A binder for this site on acylphosphatase from Campylobacterota has to satisfy mixed chemistry. Nonpolar side chains lie beside positively charged arginine and lysine, and beside a glycine-containing loop whose backbone offers hydrogen bonds. The problem is to cover the greasy parts without leaving polar groups buried and unpaired.

Target sequence: MEWYRFIIHGRVQGVFYRKFVSQALMRKQIKGYIQNLPDDTVEVVVEIFDDDFDSVMKILKEGSPLSSIDEITYEIIDDAQFNTDGFEIRY

Starting nanobody (VHH): QVQLVESGGGSVQPGGSLRLSCVVSGYGFTIHAMGWFRQVPGKGLEWVSGIKWDSGTKYYADSVKGRFTISQDNAKNTVYLQMNSLKPEDTAMYYCAAALKDPSTGKYQEYWGKGTQVTVSS

Predicted structure:
């Protein structure tokens, strides 16, 4: 199980992206968080098995009905400082 | 300060119609998008419809396409949802949501109304 950090580029702020993505990840009982970044991107950090990567990527690419995704980059990170019991939206 | 106020909810029989309204009030913002969501108690929030404020481009969930129509009145900062051919499964609390842009920072904030109940029952 690894911590993944995704950065989503596109029309992803002000289109309810965080709401749609968080609901989908919560349904899969995935731990982590999502937040808007100052550079108009969205950050998603999750603790998942490698087998979950494709399903998470599909959720991130689908986004919200009003969103448009240009690019998603990712990296595996060392232990996240945020030990949560679930998935949260950060503001 | 920003407020979203929904109205137009109520009880109807299957096949009936209702029109929801949502007014955005306050200063210091630009409306970017508005939408309607609904929730049945004990279940997750479901997106129903959305509209991009500048273009007027309209979006619908498959479950309501052809029955619901979203529209806007830019002069009144108001979004509407015309709901026709209502079914028992449309019963829910309907929430208005707005994505507002702060012109000074360029940042978006998403605001939610308190909801209006729609009940469809025989």
């Amino acid at each position: 199980m690894e911590w993944y950090r995704f950065i989503i580029h596109g029309r992803v702020q002000g289109v309810f992206y965080r709401k749609f993505v968080s609901q989908a990840l919560m349904r899969k009982q995935i731990k982590g968080y999502i937040q808007n970044l100052p550079d108009d991107t969205v950050e998603v950090v999750v603790e998942i098995f490698d087998d979950d990567f494709d399903s998470v990527m599909k959720i991130l690419k689908e986004g919200s009905p009003l969103s448009s995704i240009d690019e998603i980059t990712y990296e595996i990170i060392d232990d996240a400082q945020f030990n949560t019991d679930g998935f949260e939206i950060r503001y | 300060q920003v407020q979203l106020v929904e109205s137009g909810g109520g009880s109807v029989q299957p096949g009936g119609s209702l029109r929801l309204s949502c007014v955005v009030s306050g200063y210091g913002f630009t409306i970017h998008a508005m939408g309607w969501f609904r929730q049945v108690p004990g279940k997750g929030l479901e997106w129903v419809s959305g509209i991009k404020w500048d273009s007027g481009t309209k979006y619908y969930a498959d479950s309501v396409k052809g029955r619901f129509t979203i529209s806007q009145d830019n002069a009144k900062n108001t979004v509407y949802l015309q709901m026709n051919s209502l079914k028992p499964e449309d019963t829910a609390m309907y929430y208005c949501a707005a994505a507002l842009k702060d012109p000074s920072t360029g940042k978006y904030q998403e605001y939610w109304g308190k909801g209006t109940q729609v009940t469809v029952s025989s």

All structures and binding effects described here were computed, and only experiments could confirm them. Residues are numbered sequentially along each chain, without an antibody numbering scheme.

In the starting model, the binder's CDR3 loop lay against target Gln13, Gly14 and Phe16, while CDR1 met Gly14 and CDR2 met Leu66. Framework residues Phe37, Leu45, Trp47 and Trp112 together covered target Phe16, Lys19, Phe20, Gln23 and Pro65. Each design was made from, and compared with, the best one so far, called the baseline.

## Design 1: positions 97, 98 and 110

With glycine in place of Ala97, leucine in place of Ala98 and isoleucine in place of Glu110, all in CDR3, the nanobody was predicted to be a poorer binder. Ala97 and Glu110 had rested against target Phe16, with Glu110 also hydrogen bonding to its backbone, whereas Ala98 only grazed it. Glycine removes a methyl group and isoleucine cannot make that bond, but the variant could not be placed reliably on the target, and no single change could be blamed.

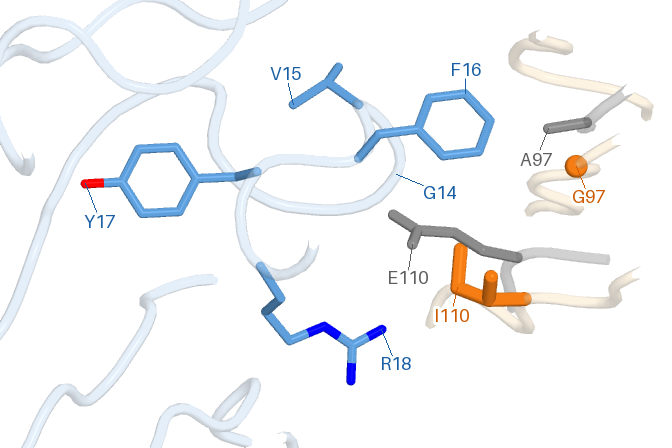
Isoleucine in place of Glu110 and glycine in place of Ala97 near target Gly14 to Arg18, with old side chains gray, new ones orange and target residues blue. Throughout, dashed lines are the polar contacts of just the one model drawn; the text counts only contacts that most of the models share.

## Design 2: position 108

According to the model, glutamine in place of Tyr108 weakened binding. This CDR3 tyrosine had lain against target Gln13 and Gly14, and without it no dependable bound arrangement emerged. Its broad, rigid ring probably covered the loop in a way that a flexible amide could not.

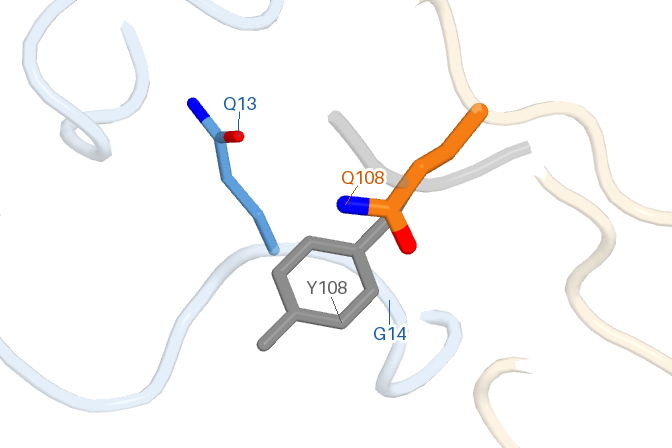
Glutamine in place of Tyr108, beside target Gln13 and Gly14.

## Design 3: position 32

Asparagine in place of His32, in CDR1, had the predicted advantage over the baseline. Histidine had simply leaned on target Gly14, whereas asparagine hydrogen bonded to its backbone. Glycine leaves its backbone accessible, which plausibly suited a small amide partner. Elsewhere, binder Tyr59 gained contact with target Pro65, and binder Glu110 lost its bond to the Phe16 backbone. Asn32 was carried forward.

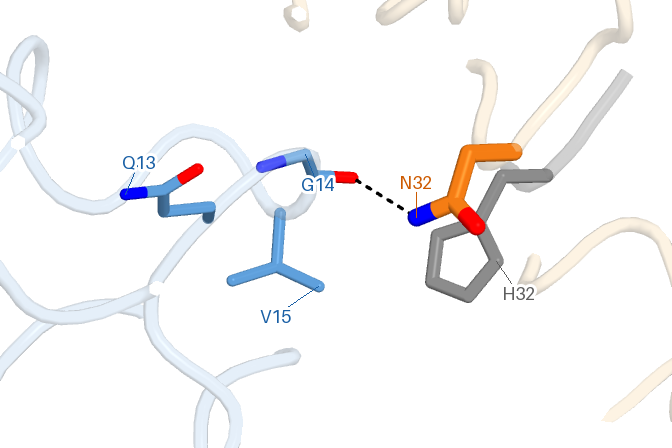
Asparagine in place of His32, beside target Gln13, Gly14 and Val15.

## Design 4: positions 97 and 108

With proline in place of Ala97 and leucine in place of Tyr108, the binder was expected to be inferior. Proline still touched target Phe16, leucine still touched Gln13 and Gly14, and binder Glu110 regained its bond to the Phe16 backbone, so the contacts did not explain the loss. Proline may have strained the base of CDR3, or leucine may have replaced the flat ring poorly.

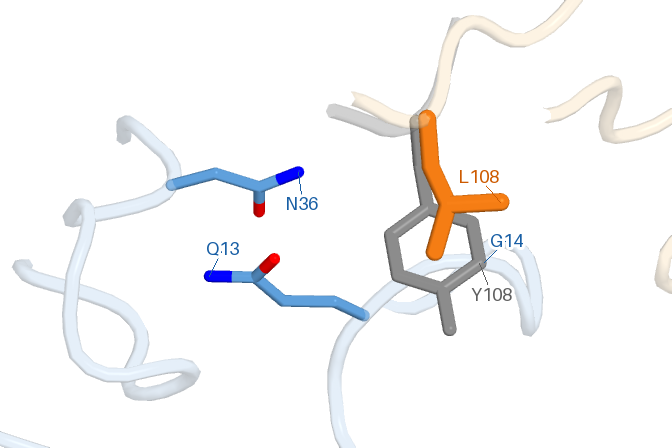
Leucine in place of Tyr108, with target Gln13, Gly14 and Asn36.

## Design 5: positions 59 and 99

In the model, phenylalanine in place of Tyr59 and aspartate in place of Ala99 decreased binding. The CDR2 ring at 59 stayed on target Pro65 and Leu66 without its hydroxyl. In CDR3, Asp99 kept alanine's contacts with target Gly14 and Phe16 and added a hydrogen bond to the Phe16 backbone. Stripping water from a carboxylate may have cost more than that bond repaid, although the missing hydroxyl could also have mattered.

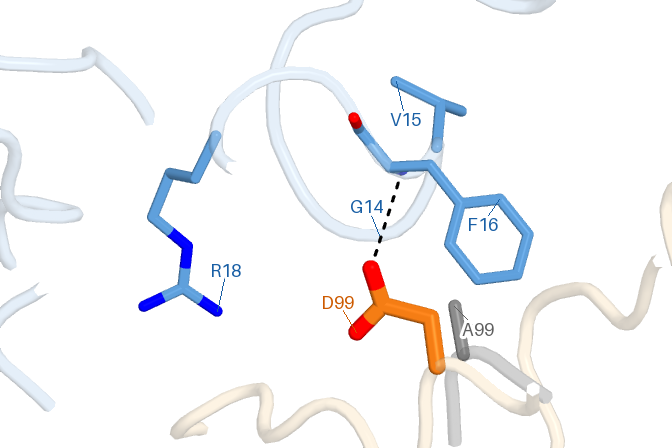
Aspartate in place of Ala99, with target Gly14, Val15, Phe16 and Arg18.

## Design 6: positions 32 and 98

Valine in place of Asn32 and tryptophan in place of Ala98 left the predicted advantage with the baseline. Valine has no polar side-chain atoms, so the hydrogen bond to target Gly14 gave way to a glancing contact. Tryptophan, for all its size, only brushed target Phe16, as alanine had. Either the lost bond or the added bulk could have outweighed the contact that binder Leu45 gained with target Lys19.

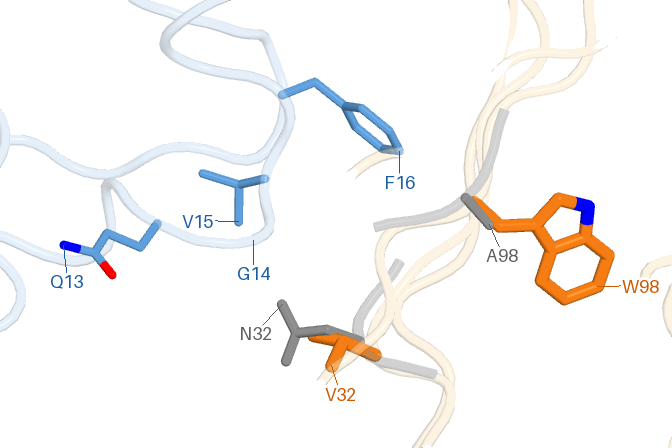
Valine in place of Asn32 and tryptophan in place of Ala98, near target Gln13 to Phe16.

## Design 7: positions 107 and 109

With glutamate in place of Lys107 and asparagine in place of Gln109, the nanobody was predicted to be a superior binder. Neither CDR3 position held a consistent contact with the target before or after, so direct contacts offered no explanation. A more negative loop may have suited a site bearing arginine and lysine, or the loop's shape may have benefited. Both changes entered the baseline.

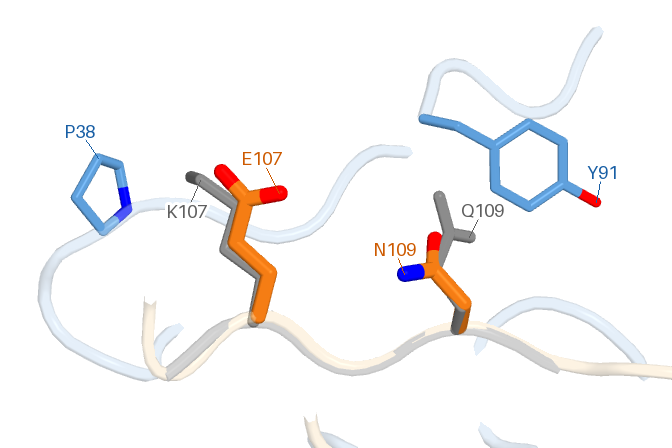
Glutamate in place of Lys107 and asparagine in place of Gln109, with target Pro38 and Tyr91.

## Design 8: position 59

Arginine in place of Tyr59 left modelled binding about the same. It lay against target Pro65 and Leu66 as tyrosine had, perhaps because its hydrocarbon stem and flat, polar tip could stand in for the phenol ring. The baseline kept tyrosine.

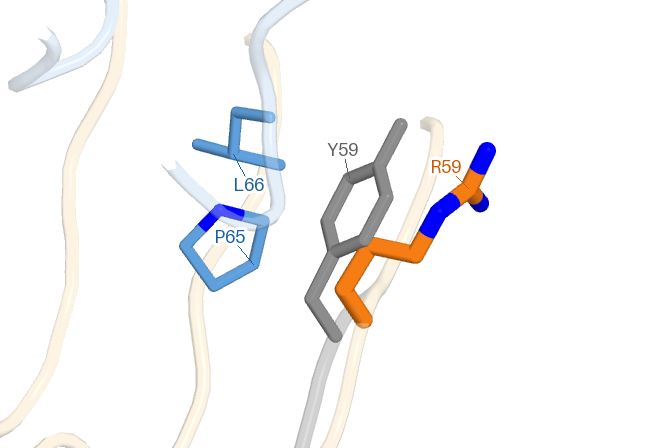
Arginine in place of Tyr59, beside target Pro65 and Leu66.

## Design 9: position 110

Aspartate in place of Glu110 beat the baseline in predicted binding. Both acids sat against target Phe16, so the contacts did not reveal why. Aspartate carries the same charge on a chain shorter by one methylene, and may have fitted more easily or had less flexibility to lose. Asp110 was retained.

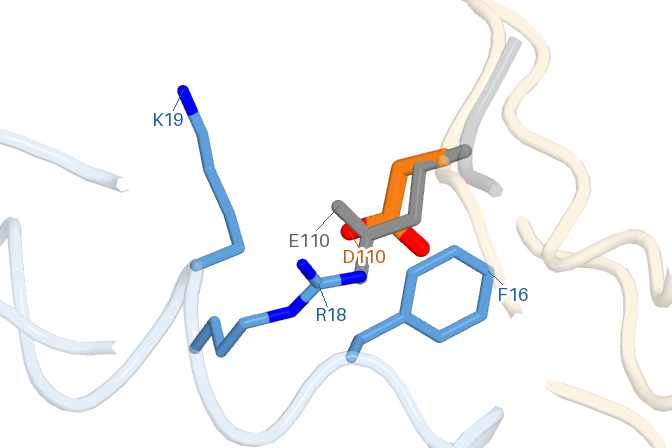
Aspartate in place of Glu110, with target Phe16, Arg18 and Lys19.

## Design 10: leucine at position 51

With leucine in place of Ile51, the binder was computed to be equivalent. Both isomers made only marginal contact with target Leu66, so moving the branch at this CDR2 position probably altered little that the target could sense. Ile51 stayed.

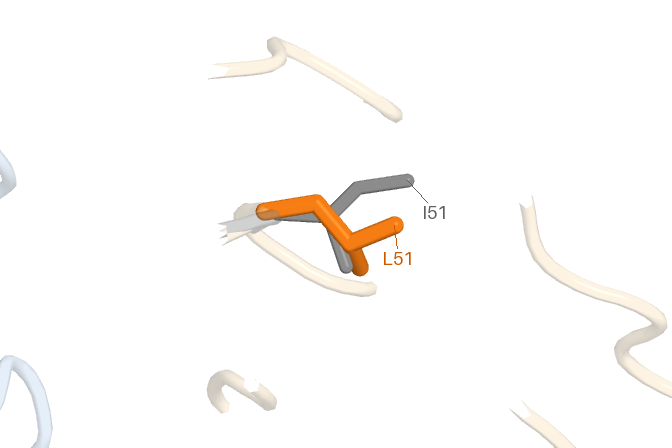
Leucine in place of Ile51, with no target residue near enough to draw.

## Design 11: valine at position 51

According to the model, valine in place of Ile51 left binding essentially unaffected. The smaller side chain likewise just skimmed target Leu66, which suggested that modest differences in nonpolar bulk mattered little here. The change was not kept.

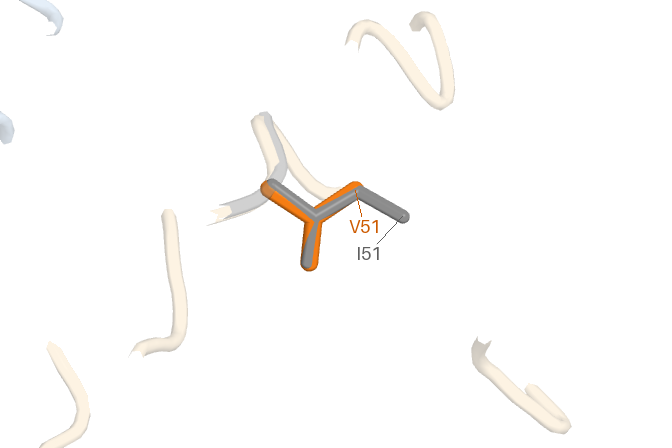
Valine in place of Ile51, with no target residue within drawing range.

## Design 12: positions 33 and 52

Serine in place of Ala33 and asparagine in place of Lys52 produced a predicted tie with the baseline. In CDR1, alanine had hardly touched target Gly14, Phe16 and Leu66, whereas serine hydrogen bonded to the Gly14 backbone. In CDR2, asparagine removed a positive charge close to target Arg11, but gave up lysine's packing against Leu66 and its bond to that residue's backbone, scarcely reaching either residue. Gains and losses may have cancelled, and the baseline stood.

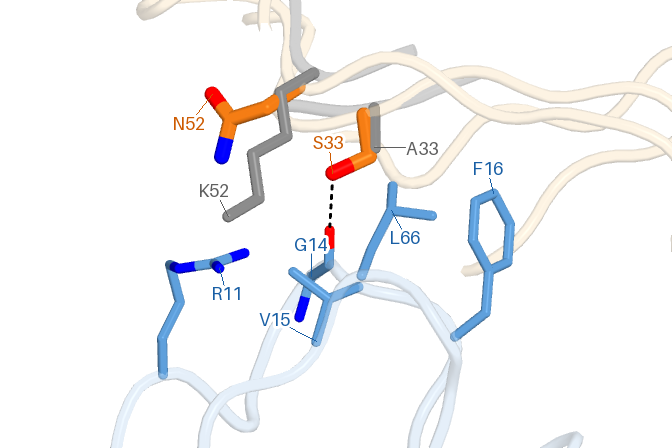
Serine in place of Ala33 and asparagine in place of Lys52, with target Arg11, Gly14, Phe16 and Leu66.

## Design 13: position 98

With lysine in place of Ala98, the nanobody was predicted to be a far poorer binder. Alanine had made only faint contact with target Phe16, yet the variant yielded no trustworthy complex. A long, charged side chain may have disrupted the binder's own packing at the base of CDR3, between two alanines that did press on Phe16.

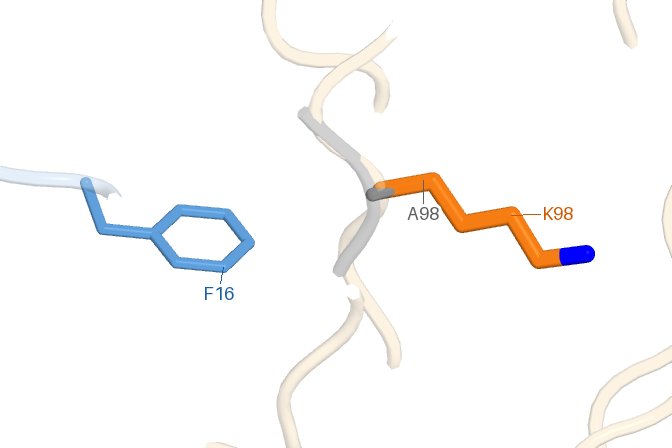
Lysine in place of Ala98, near target Phe16.

## Design 14: positions 99, 109 and 110

Valine in place of Ala99, arginine in place of Asn109 and glutamate in place of Asp110 together lowered modelled binding. Valine still met target Gly14 and Phe16. Arginine settled against target Tyr91, where asparagine had only skirted Arg18 and Tyr91, and glutamate reached Lys19 as well as Phe16. Binder Phe37 gained contact with Phe16, while binder Lys52 lost its bond to the Leu66 backbone. Added contacts were thus no guarantee of improvement. Undoing design 9 probably contributed, though the three effects were not separated.

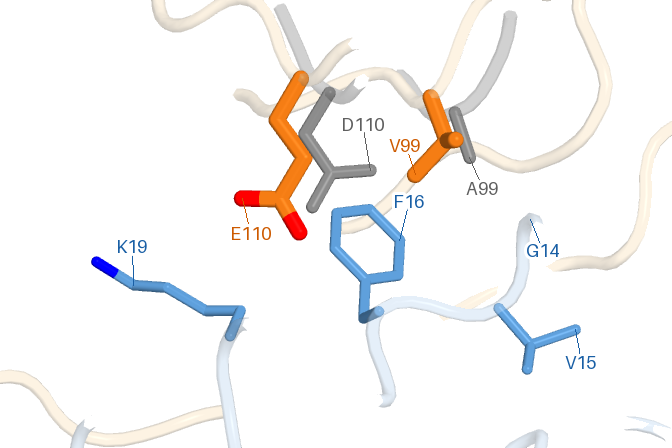
Valine in place of Ala99 and glutamate in place of Asp110, with target Gly14, Val15, Phe16 and Lys19.

## Design 15: position 59

Leucine in place of Tyr59 lost to the baseline in predicted binding. It touched the same target residues, Pro65 and Leu66, so the contacts alone gave no reason. Since arginine had been tolerated, the position seemed to value reach, a flat surface or a polar tip over greasiness alone.

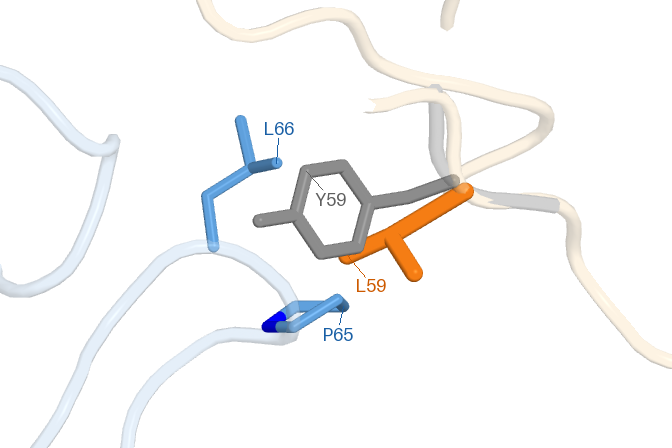
Leucine in place of Tyr59, beside target Pro65 and Leu66.

## Design 16: positions 33, 52 and 58

With serine in place of Ala33, leucine in place of Lys52 and glycine in place of Lys58, the nanobody was expected to bind better. Serine again bonded to the backbone of target Gly14. Leucine gave up lysine's hydrogen bond but removed the like charge near target Arg11, and nestled against both Arg11 and Leu66. Position 58, also in CDR2, had no lasting target contact in either form. Binder Phe37 gained contact with target Lys19 and binder Trp47 with Leu66, while binder Tyr59 lost Pro65.

The contrast with design 12 suggested a benefit from removing the charge while preserving the packing, although Gly58 may also have contributed. All three changes were kept.

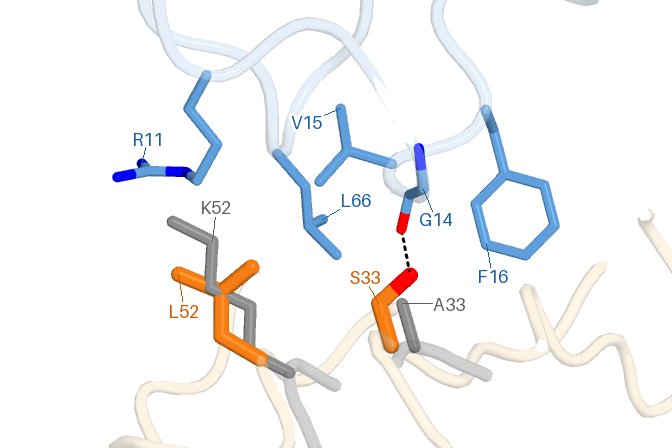
Leucine in place of Lys52 and serine in place of Ala33, with target Arg11, Gly14, Phe16 and Leu66.

## The resulting binder and what the target favored

Design 16 was the best overall, with predicted binding far better than the starting nanobody's. It carried Asn32, Ser33, Leu52, Gly58, Glu107, Asn109 and Asp110.

Final sequence: QVQLVESGGGSVQPGGSLRLSCVVSGYGFTINSMGWFRQVPGKGLEWVSGILWDSGTGYYADSVKGRFTISQDNAKNTVYLQMNSLKPEDTAMYYCAAALKDPSTGEYNDYWGKGTQVTVSS

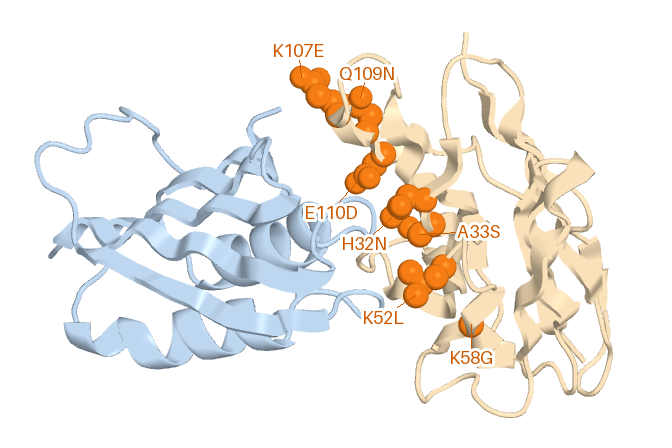
The final complex, with the target pale blue, the binder pale orange and side chains that differ from the start as orange spheres.

The predictions favored small polar side chains at binder positions 32 and 33, where asparagine and serine bonded to the backbone of target Gly14. Around target Phe16 they favored alanines at 97 to 99 and the shorter acid at 110. Binder Tyr108 covered target Gln13 and Gly14 and made a backbone hydrogen bond to Arg18. Near target Leu66, the preferred combination was an uncharged residue large enough to pack at 52 and a long, polar-tipped one, tyrosine or arginine, at 59. The framework aromatics Phe37, Trp47 and Trp112, which were never varied, completed the interface over target Lys19, Phe20, Pro65 and Leu66.

Reducing the binder's positive charge accompanied two improvements, though always alongside other changes. The predictions argued most clearly against lysine at 98, followed by glutamine at 108 and leucine at 59. Combined changes also cast doubt on glycine or proline at 97, leucine at 108, and extra bulk or charge at 98 and 99.